Changing a minibinder against a Porphyromonas RNA-binding protein

The target is an RNA-binding protein from Porphyromonas, or possibly one domain of it: MQKRYPEKIGTVLKEWLEKEADFAEGVYQDKALQLFRKKMAPIAGHIKESSCRHNTLYVRMRSSAMAQMLRENKEQIMQSINEDLNYIAIEDIRIFN

The starting minibinder is: MSKSNINILDIIEEMDGYYFIPGKSTAEFEKVMKIIIKALKKVINKKKLKRLKKFLKKKVLKQ

Modelled complex:
């Protein structure tokens, strides 16, 4: 057996997390929802509710105009979230009003 | 506690302030393990905690 150089504990824990694939997916989806709410803070008053299940963000808007605006930007929002996580947590955004 | 949405990724990122050396003695392993378990026991269940301990033991002891 060979000694190794010092390792960061967070790096080791992330390796473990990725081996726990079903748990990891839930963890990243929860983080993705948190990031979505943070990025949408300027329009939070127009969002009635939001949740994330099965790699999909579900967003209910209070107005049709804001719902359509969000739909027009959903690809950019998904890419921004997934890039911040370095993990594909969100594959779709479903928007309701 | 009022902080119901603690995400394990935030704890993992915080743990990157700490190091350990794979293959170090059992005493040093126990110190690192204590830190990790204390941080994570509130956010993962006992079954996952057991699997984490097993993973860390392999990583530290290289067996």
């Amino acid at each position: 057996m060979q000694k190794r150089y010092p390792e960061k504990i967070g790096t080791v824990l992330k390796e473990w997390l990725e081996k726990e694939a079903d748990f990891a997916e839930g963890v990243y989806q929860d983080k993705a929802l948190q990031l979505f709410r943070k990025k949408m803070a300027p329009i939070a008053g127009h969002i009635k509710e939001s949740s994330c299940r099965h790699n999909t963000l579900y967003v209910r808007m209070r107005s049709s105009a804001m719902a359509q605006m969000l739909r027009e930007n959903k690809e950019q929002i998904m890419q921004s979230i997934n890039e911040d996580l370095n993990y594909i947590a969100i594959e779709d955004i479903r928007i309701f009003n | 506690m009022s902080k119901s949405n603690i995400n394990i990724l935030d704890i993992i990122e915080e743990m990157d302030g700490y190091y350990f050396i794979p293959g170090k003695s059992t005493a040093e392993f126990e110190k690192v393990m204590k830190i990790i378990i204390k941080a994570l026991k509130k956010v993962i269940n006992k079954k996952k905690l057991k699997r984490l301990k097993k993973f860390l033991k392999k990583k530290v002891l290289k067996q």

All structures and binding effects here are computed predictions, not laboratory measurements.

Is changing the binder's lysine 62 to tryptophan predicted to strengthen or weaken binding? Lys62, in helix 3, only grazes the target's Arg4.

Result: Neither; predicted binding stays about the same. The tryptophan finds no lasting partner, so this position probably contributes little. The starting design remains the reference, the best design so far and the basis for each new variant.

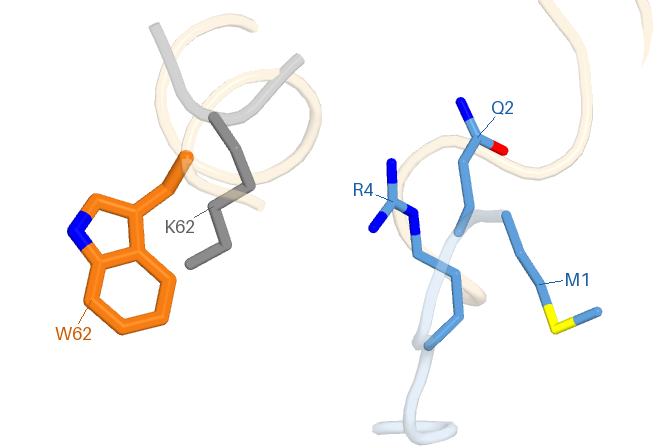
Lysine 62 to tryptophan near the target's Met1, Gln2 and Arg4, with the old side chain gray, the new one orange and target residues blue. In every panel, a dashed line is a polar contact in that particular model; some don't hold up in repeat predictions, and the text doesn't count them.

Hypothetically, would phenylalanine 55 to tyrosine, lysine 59 to arginine and leucine 61 to methionine make binding worse or better? In the binder's helix 3, Phe55 lies against the target's Val12, Glu15, Trp16 and Lys19. Lys59 forms salt bridges with Glu7 and Glu15 and touches Val12, while Leu61 has no regular partner.

Result: Neither, in the prediction, and the reference stays. Tyr55 keeps only Trp16 and Lys19, Arg59 reproduces the lysine's contacts, and Met61 stays unengaged. Preserving the ring and the positive charge may be enough.

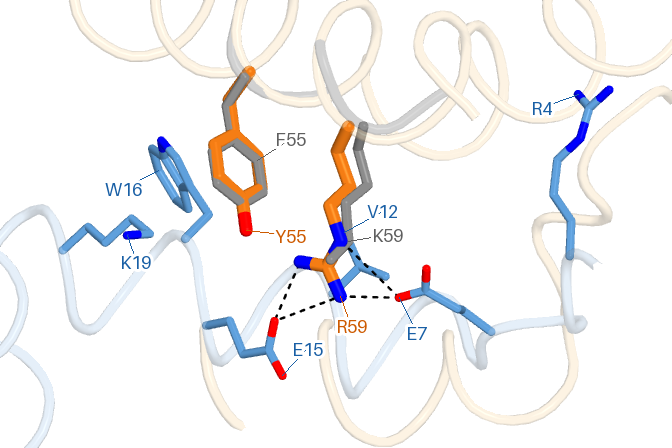
Phenylalanine 55 to tyrosine and lysine 59 to arginine, with the target's Glu7, Val12, Glu15, Trp16 and Lys19.

How would you rate methionine 15 to leucine? The binder's Met15, in helix 1, rests against the target's Ile9 and Leu13.

Result: Neutral, most likely, for predicted binding, so it is not kept. Leu15 touches only Ile9, and the binder's Lys59 slips off the target's Val12. Either hydrophobic side chain seems adequate here.

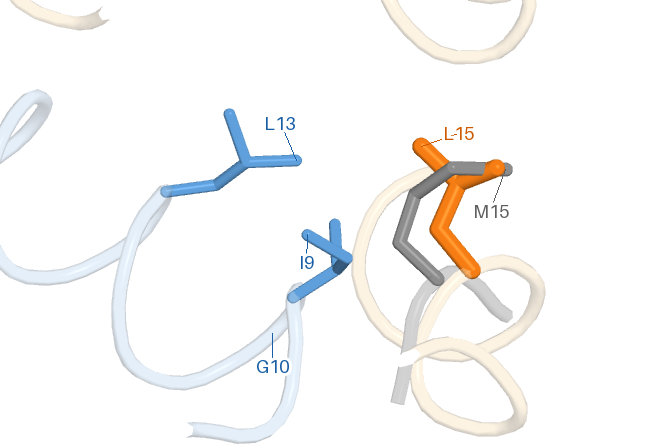
Methionine 15 to leucine beside the target's Ile9, Gly10 and Leu13.

Consider phenylalanine 55 to isoleucine, replacing the binder's ring against the target's Val12, Glu15, Trp16 and Lys19. Does it raise, lower or preserve predicted binding?

Result: It lowers it, and the reference stays. Ile55 only brushes Val12 and Trp16. Other contacts shift, including a new salt bridge from the binder's Lys48 to the target's Glu20, but apparently nothing makes up for the broad aromatic face.

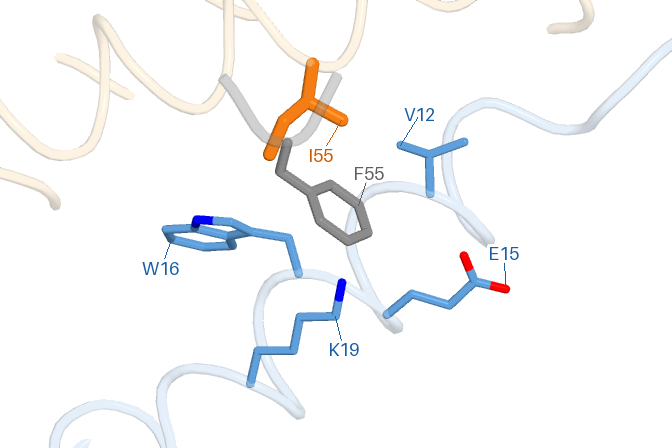
Phenylalanine 55 to isoleucine among the target's Val12, Glu15, Trp16 and Lys19.

Are phenylalanine 20 to tyrosine, phenylalanine 55 to tryptophan and lysine 62 to arginine predicted to strengthen or weaken binding? The binder's loop residue Phe20 makes a backbone hydrogen bond with the target's Glu7 and touches Ile9 and Val12. Phe55 covers the patch around Trp16, and Lys62 skims Arg4.

Result: Neither; predicted binding is about level, and the reference stays. Tyr20 adds a hydrogen bond to Glu7 but leaves Ile9, Trp55 keeps all the phenylalanine's partners, and Arg62 is unengaged. The binder's Lys59 loses its bridge to Glu7, so gains and losses may cancel.

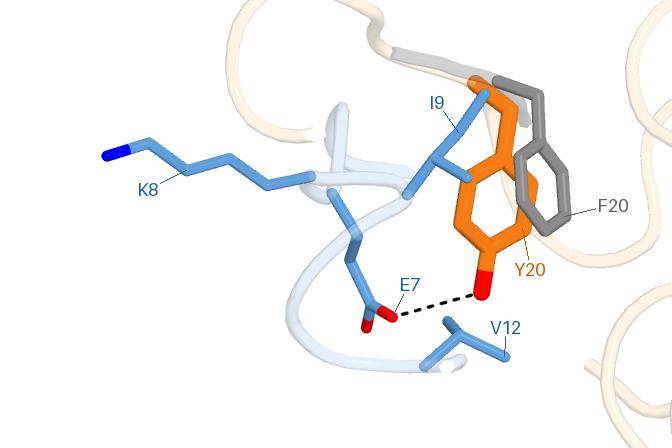
Phenylalanine 20 to tyrosine beside the target's Glu7, Ile9 and Val12.

Would leucine 9 to methionine, methionine 15 to leucine and leucine 40 to alanine make the binder worse or better? Leu9, in helix 1, nestles against the target's Val27, Tyr28 and Lys31. Met15 meets Ile9 and Leu13, and Leu40, in helix 2, lightly touches Leu13.

Result: Much worse, by prediction, and the variant is dropped. Met9 keeps the same partners, Leu15 holds only Ile9, and Ala40 loses contact, which hardly explains so large a fall. Leu15 was tolerated alone, so suspicion falls on the other changes; alanine might leave a cavity in the binder's core.

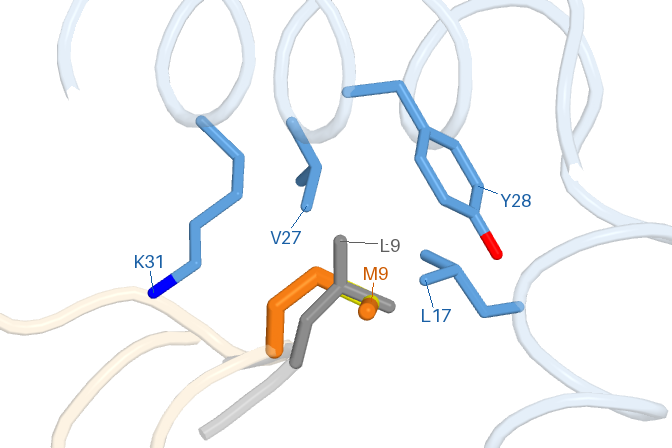
Leucine 9 to methionine near the target's Val27, Tyr28 and Lys31.

How would you rate glutamine 63 to methionine? Gln63 ends the binder chain and has no consistent contact with the target.

Result: Most likely neutral in the model, leaving the reference in place. Met63 finds no partner either, and a hydrophobic side chain presumably offers little unless it is buried.

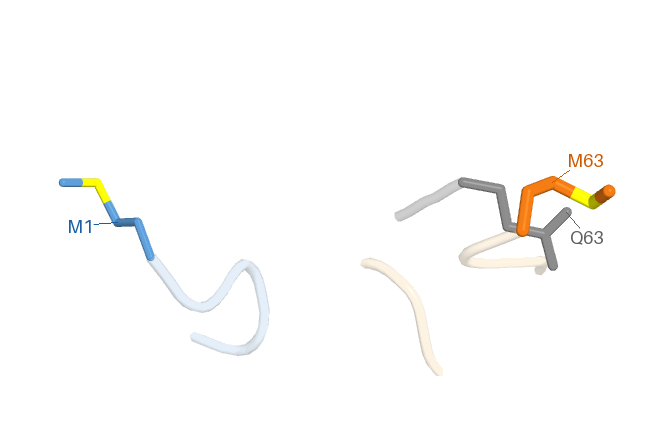
Glutamine 63 to methionine, shown with the target's Met1.

Consider asparagine 7 to phenylalanine, isoleucine 21 to leucine and isoleucine 36 to lysine. Do they raise, lower or preserve predicted binding? The binder's Asn7, in helix 1, hydrogen-bonds to the target's Asp30 and the Val27 backbone and touches Lys31. Ile21, in the loop, meets Pro6, and Ile36, in helix 2, meets Ile9 and Leu13.

Result: They lower it sharply, and none is kept. Leu21 retains Pro6, but Phe7 and Lys36 disengage. The binder's Val32 also leaves the target's Ile9, while its first residues settle near Asp30. Putting a charge at hydrophobic position 36 is a plausible cause, though it is not tested alone.

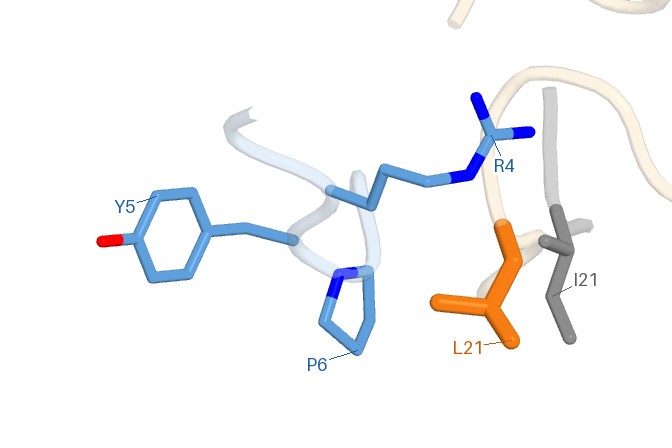
Isoleucine 21 to leucine beside the target's Arg4, Tyr5 and Pro6.

Is phenylalanine 55 to leucine predicted to strengthen or weaken binding? The binder's ring here spans the target's Val12, Glu15, Trp16 and Lys19.

Result: It is predicted to weaken it greatly, so Phe55 stays. Leucine reaches only Trp16. Both aliphatic replacements lose ground, whereas variants with tyrosine or tryptophan hold level, suggesting that this patch needs a large, flat ring.

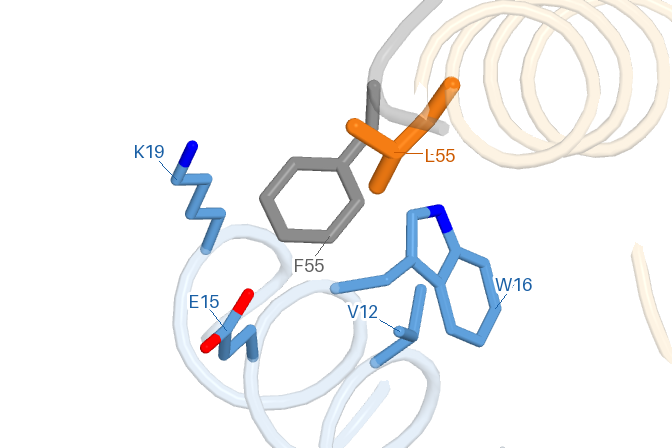
Phenylalanine 55 to leucine, with the target's Val12, Glu15, Trp16 and Lys19.

Hypothetically, would asparagine 5 to lysine make binding worse or better? The binder's Asn5, in helix 1, has a hydrogen bond involving backbone with the target's Gln34.

Result: Neither better nor worse, as modelled, and the reference stays. Lys5 only skims Gln34, while the binder's Leu9 gains the target's Leu17. That hydrogen bond appears dispensable.

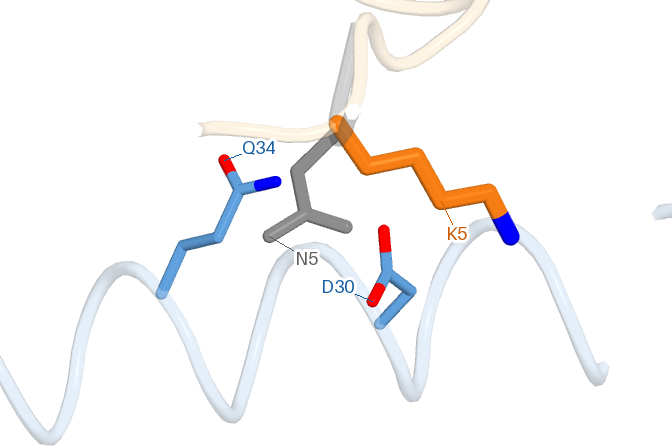
Asparagine 5 to lysine near the target's Asp30 and Gln34.

How would you rate isoleucine 8 to arginine, lysine 48 to arginine and lysine 59 to arginine? The binder's Ile8, in helix 1, sits against the target's Phe23 and Val27. Lys48, in helix 3, also touches Phe23, and Lys59 pairs with Glu7 and Glu15.

Result: Very harmful, most likely, to predicted binding, and the variant is dropped. No reliable bound arrangement emerges, so its contacts cannot be read. Arg59 was tolerated in an earlier combination, and Arg48 preserves charge. That makes Arg8, a charge facing a hydrophobic patch, the leading suspect.

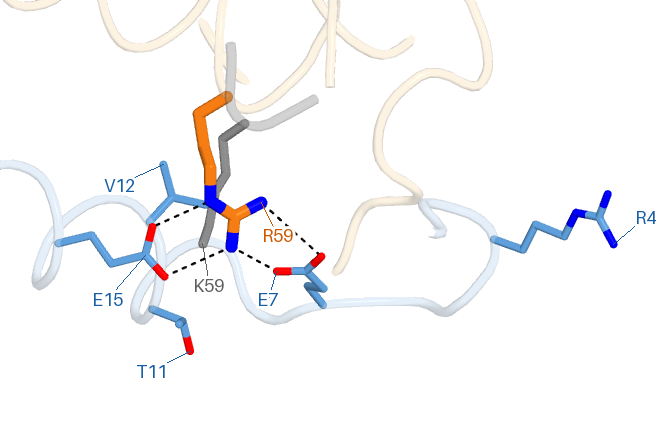
Lysine 59 to arginine near the target's Glu7, Val12 and Glu15.

Consider asparagine 7 to glutamine. Does it raise, lower or preserve predicted binding? The binder's Asn7 hydrogen-bonds to the target's Val27 backbone and Asp30, and leans against Lys31.

Result: It raises it, and this variant becomes the reference. Gln7 itself holds no lasting contact, but the binder's Met1 now lies against the target's Asp30, Leu33 and Gln34. The gain may come from the start of the chain repositioning. A similar shift accompanied Phe7 in a much poorer variant, so it is no guarantee.

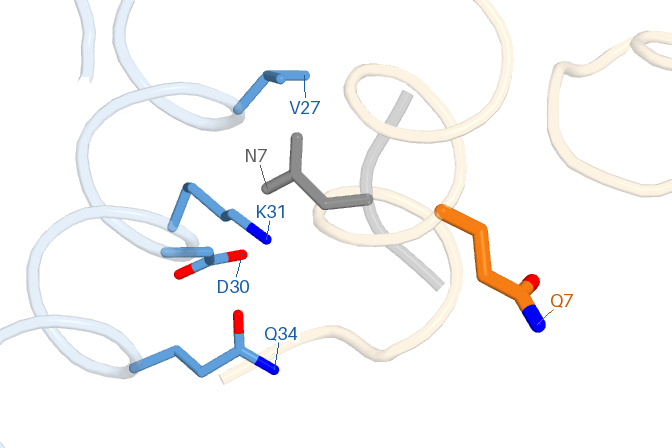
Asparagine 7 to glutamine, with the target's Val27, Asp30, Lys31 and Gln34.

Are lysine 48 to asparagine, leucine 52 to glutamine and lysine 59 to tyrosine predicted to strengthen or weaken binding? Along the binder's helix 3, Lys48 touches the target's Phe23, Leu52 meets Leu13 and Trp16, and Lys59 bridges to Glu7 and Glu15.

Result: They are predicted to weaken it severely, and the Gln7 reference stands. The model cannot place this variant with confidence. Making a hydrophobic contact polar and removing the glutamates' charged partner could both hurt, but the effects cannot be separated.

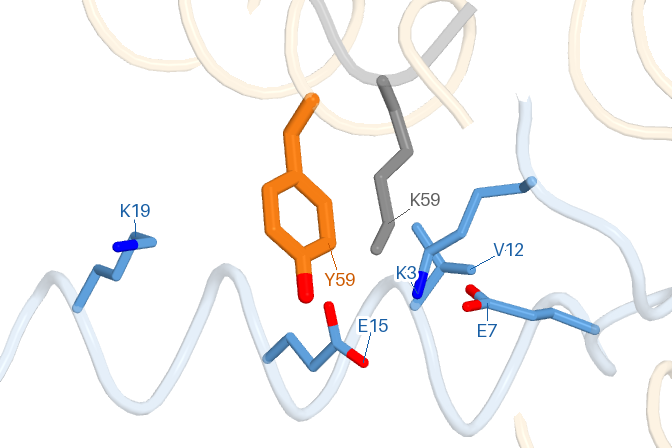
Lysine 59 to tyrosine, with the variant laid onto the earlier design's pose, near the target's Glu7, Val12 and Glu15.

Would phenylalanine 20 to aspartate, isoleucine 44 to phenylalanine and arginine 51 to glutamate make the binder worse or better? Phe20 shares a backbone hydrogen bond with the target's Glu7 and touches Val12. Ile44, in a loop, meets Trp16 and Phe23, and Arg51, in helix 3, forms a salt bridge with Glu20.

Result: Worse, in the prediction, so the reference stays. Phe44 keeps its partners, but Asp20 only grazes Glu7 and Ile9, and Glu51 puts a like charge beside Glu20. The binder's Lys48 takes over that salt bridge, yet adding acids near target glutamates is probably still costly.

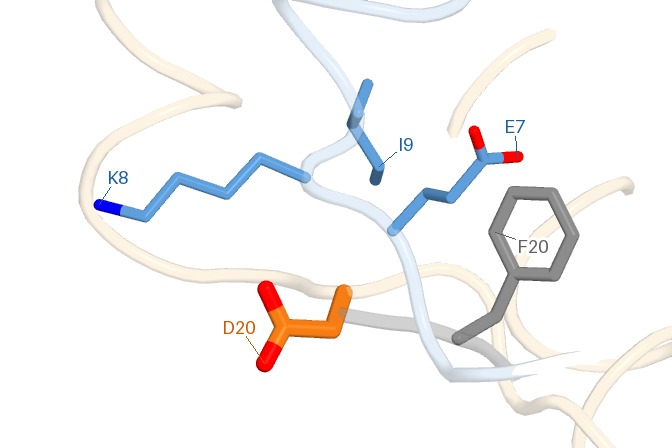
Phenylalanine 20 to aspartate, with the old binder laid onto the new pose, beside the target's Glu7, Lys8 and Ile9.

How would you rate asparagine 5 to glycine, aspartate 10 to glutamine and leucine 40 to serine? In the current reference, the binder's Asn5 touches the target's Val27 and hydrogen-bonds to Asp30. Asp10 forms a salt bridge with Lys31, and Leu40 rests against Leu13.

Result: Most likely very harmful to predicted binding, and none is kept. Gly5 just brushes Phe23 and Val27, Gln10 and Ser40 disengage, and the binder's Met1 leaves Asp30 and Gln34. Glycine may loosen helix 1 just as its salt bridge disappears. Both variants that shrink Leu40 fare badly, though neither isolates that change.

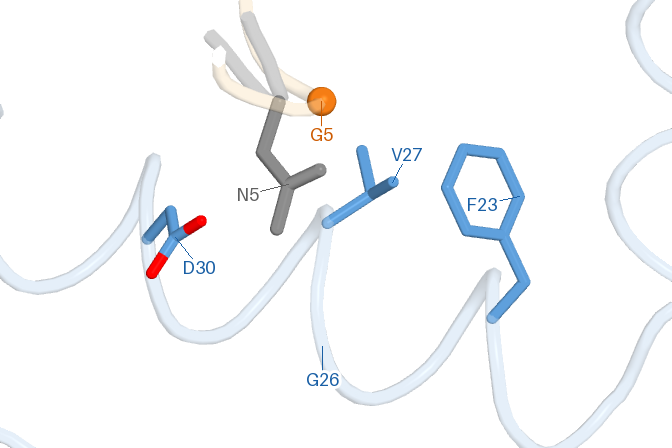
Asparagine 5 to glycine near the target's Phe23, Val27 and Asp30.

Consider isoleucine 6 to valine, isoleucine 8 to valine and methionine 15 to leucine, all in the binder's helix 1. Do they raise, lower or preserve predicted binding? Ile6 touches the target's Asp30, Lys31 and Gln34, Ile8 now touches only Phe23, and Met15 meets Ile9 and Leu13.

Result: They raise it, and all three join Gln7 in the new reference. Val6 keeps Asp30 and Lys31, Val8 reaches both Phe23 and Val27, and Leu15 holds Leu13. The binder's Pro22 also gains the target's Tyr5. Slightly smaller hydrophobic groups may let the helix seat better, but no single change can claim the credit.

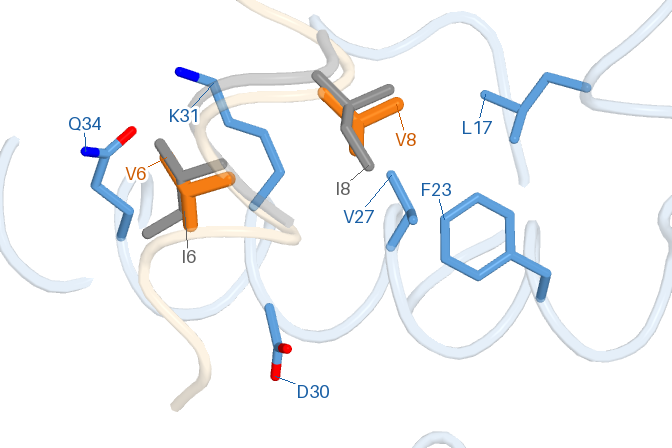
Isoleucine 6 to valine and isoleucine 8 to valine, with the target's Phe23, Val27, Asp30, Lys31 and Gln34.

Are valine 6 to glutamate, leucine 9 to methionine and tyrosine 19 to lysine predicted to strengthen or weaken binding? The binder's Val6 touches the target's Asp30 and Lys31, and Leu9 touches Val27, Tyr28 and Lys31. Tyr19, in the loop, lies along Pro6, Glu7 and Lys8.

Result: They are predicted to weaken it greatly, and the reference stays. Glu6 moves to hydrogen-bond with Gln34, Met9 loses Lys31, Lys19 keeps only Pro6, and the binder's Met1 comes away. The cost may be spread across these losses. Met9 appears in two much poorer variants, but never alone.

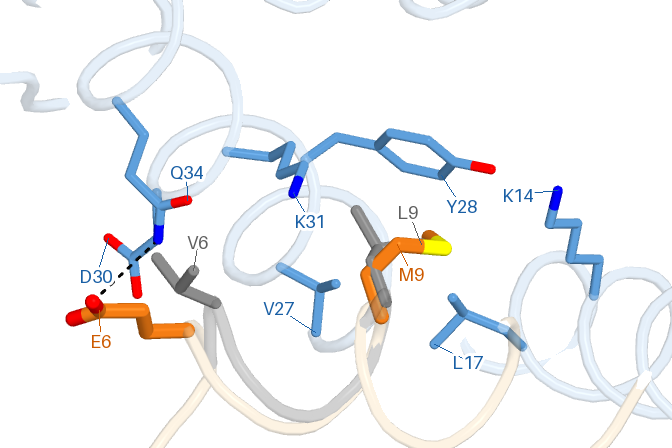
Leucine 9 to methionine and valine 6 to glutamate near the target's Val27, Tyr28, Asp30, Lys31 and Gln34.

The best design overall carries Val6, Gln7, Val8 and Leu15. It is predicted to bind better than the start, with a confidently modelled interface: MSKSNVQVLDIIEELDGYYFIPGKSTAEFEKVMKIIIKALKKVINKKKLKRLKKFLKKKVLKQ

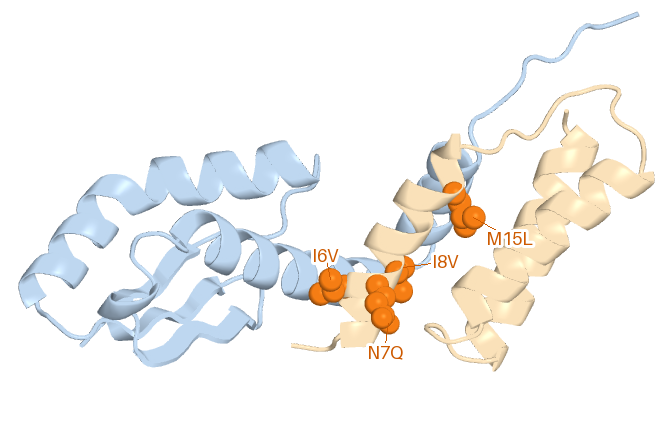
The whole final complex, with the target pale blue, the binder pale orange and side chains that differ from the start as orange spheres.

The predictions favor a binder that covers this target's hydrophobic surface. The clearest need is an aromatic ring at binder position 55, against the target's Val12 and Trp16. Evidence elsewhere comes mostly from combined changes. It favors compact hydrophobic residues at binder positions 6, 8 and 9 along the target's Phe23 to Lys31, and hydrophobic residues at 15, 36, 40 and 52 around its Ile9, Leu13 and Trp16. The binder's aromatic Tyr19 and Phe20 line the target's Pro6 to Val12, with Phe20 pairing backbones with Glu7.

Around that core, the predictions favor complementary charges: binder Asp10 for the target's Lys31, Arg51 for Glu20, and lysine or arginine at 59 for Glu7 and Glu15. Glutamine is preferred to asparagine at binder position 7, while the changes tried at 61 to 63 make little apparent difference. They argue against isoleucine or leucine at 55, charged or polar groups at the hydrophobic positions, a smaller residue at 40, and acids facing the target's glutamates.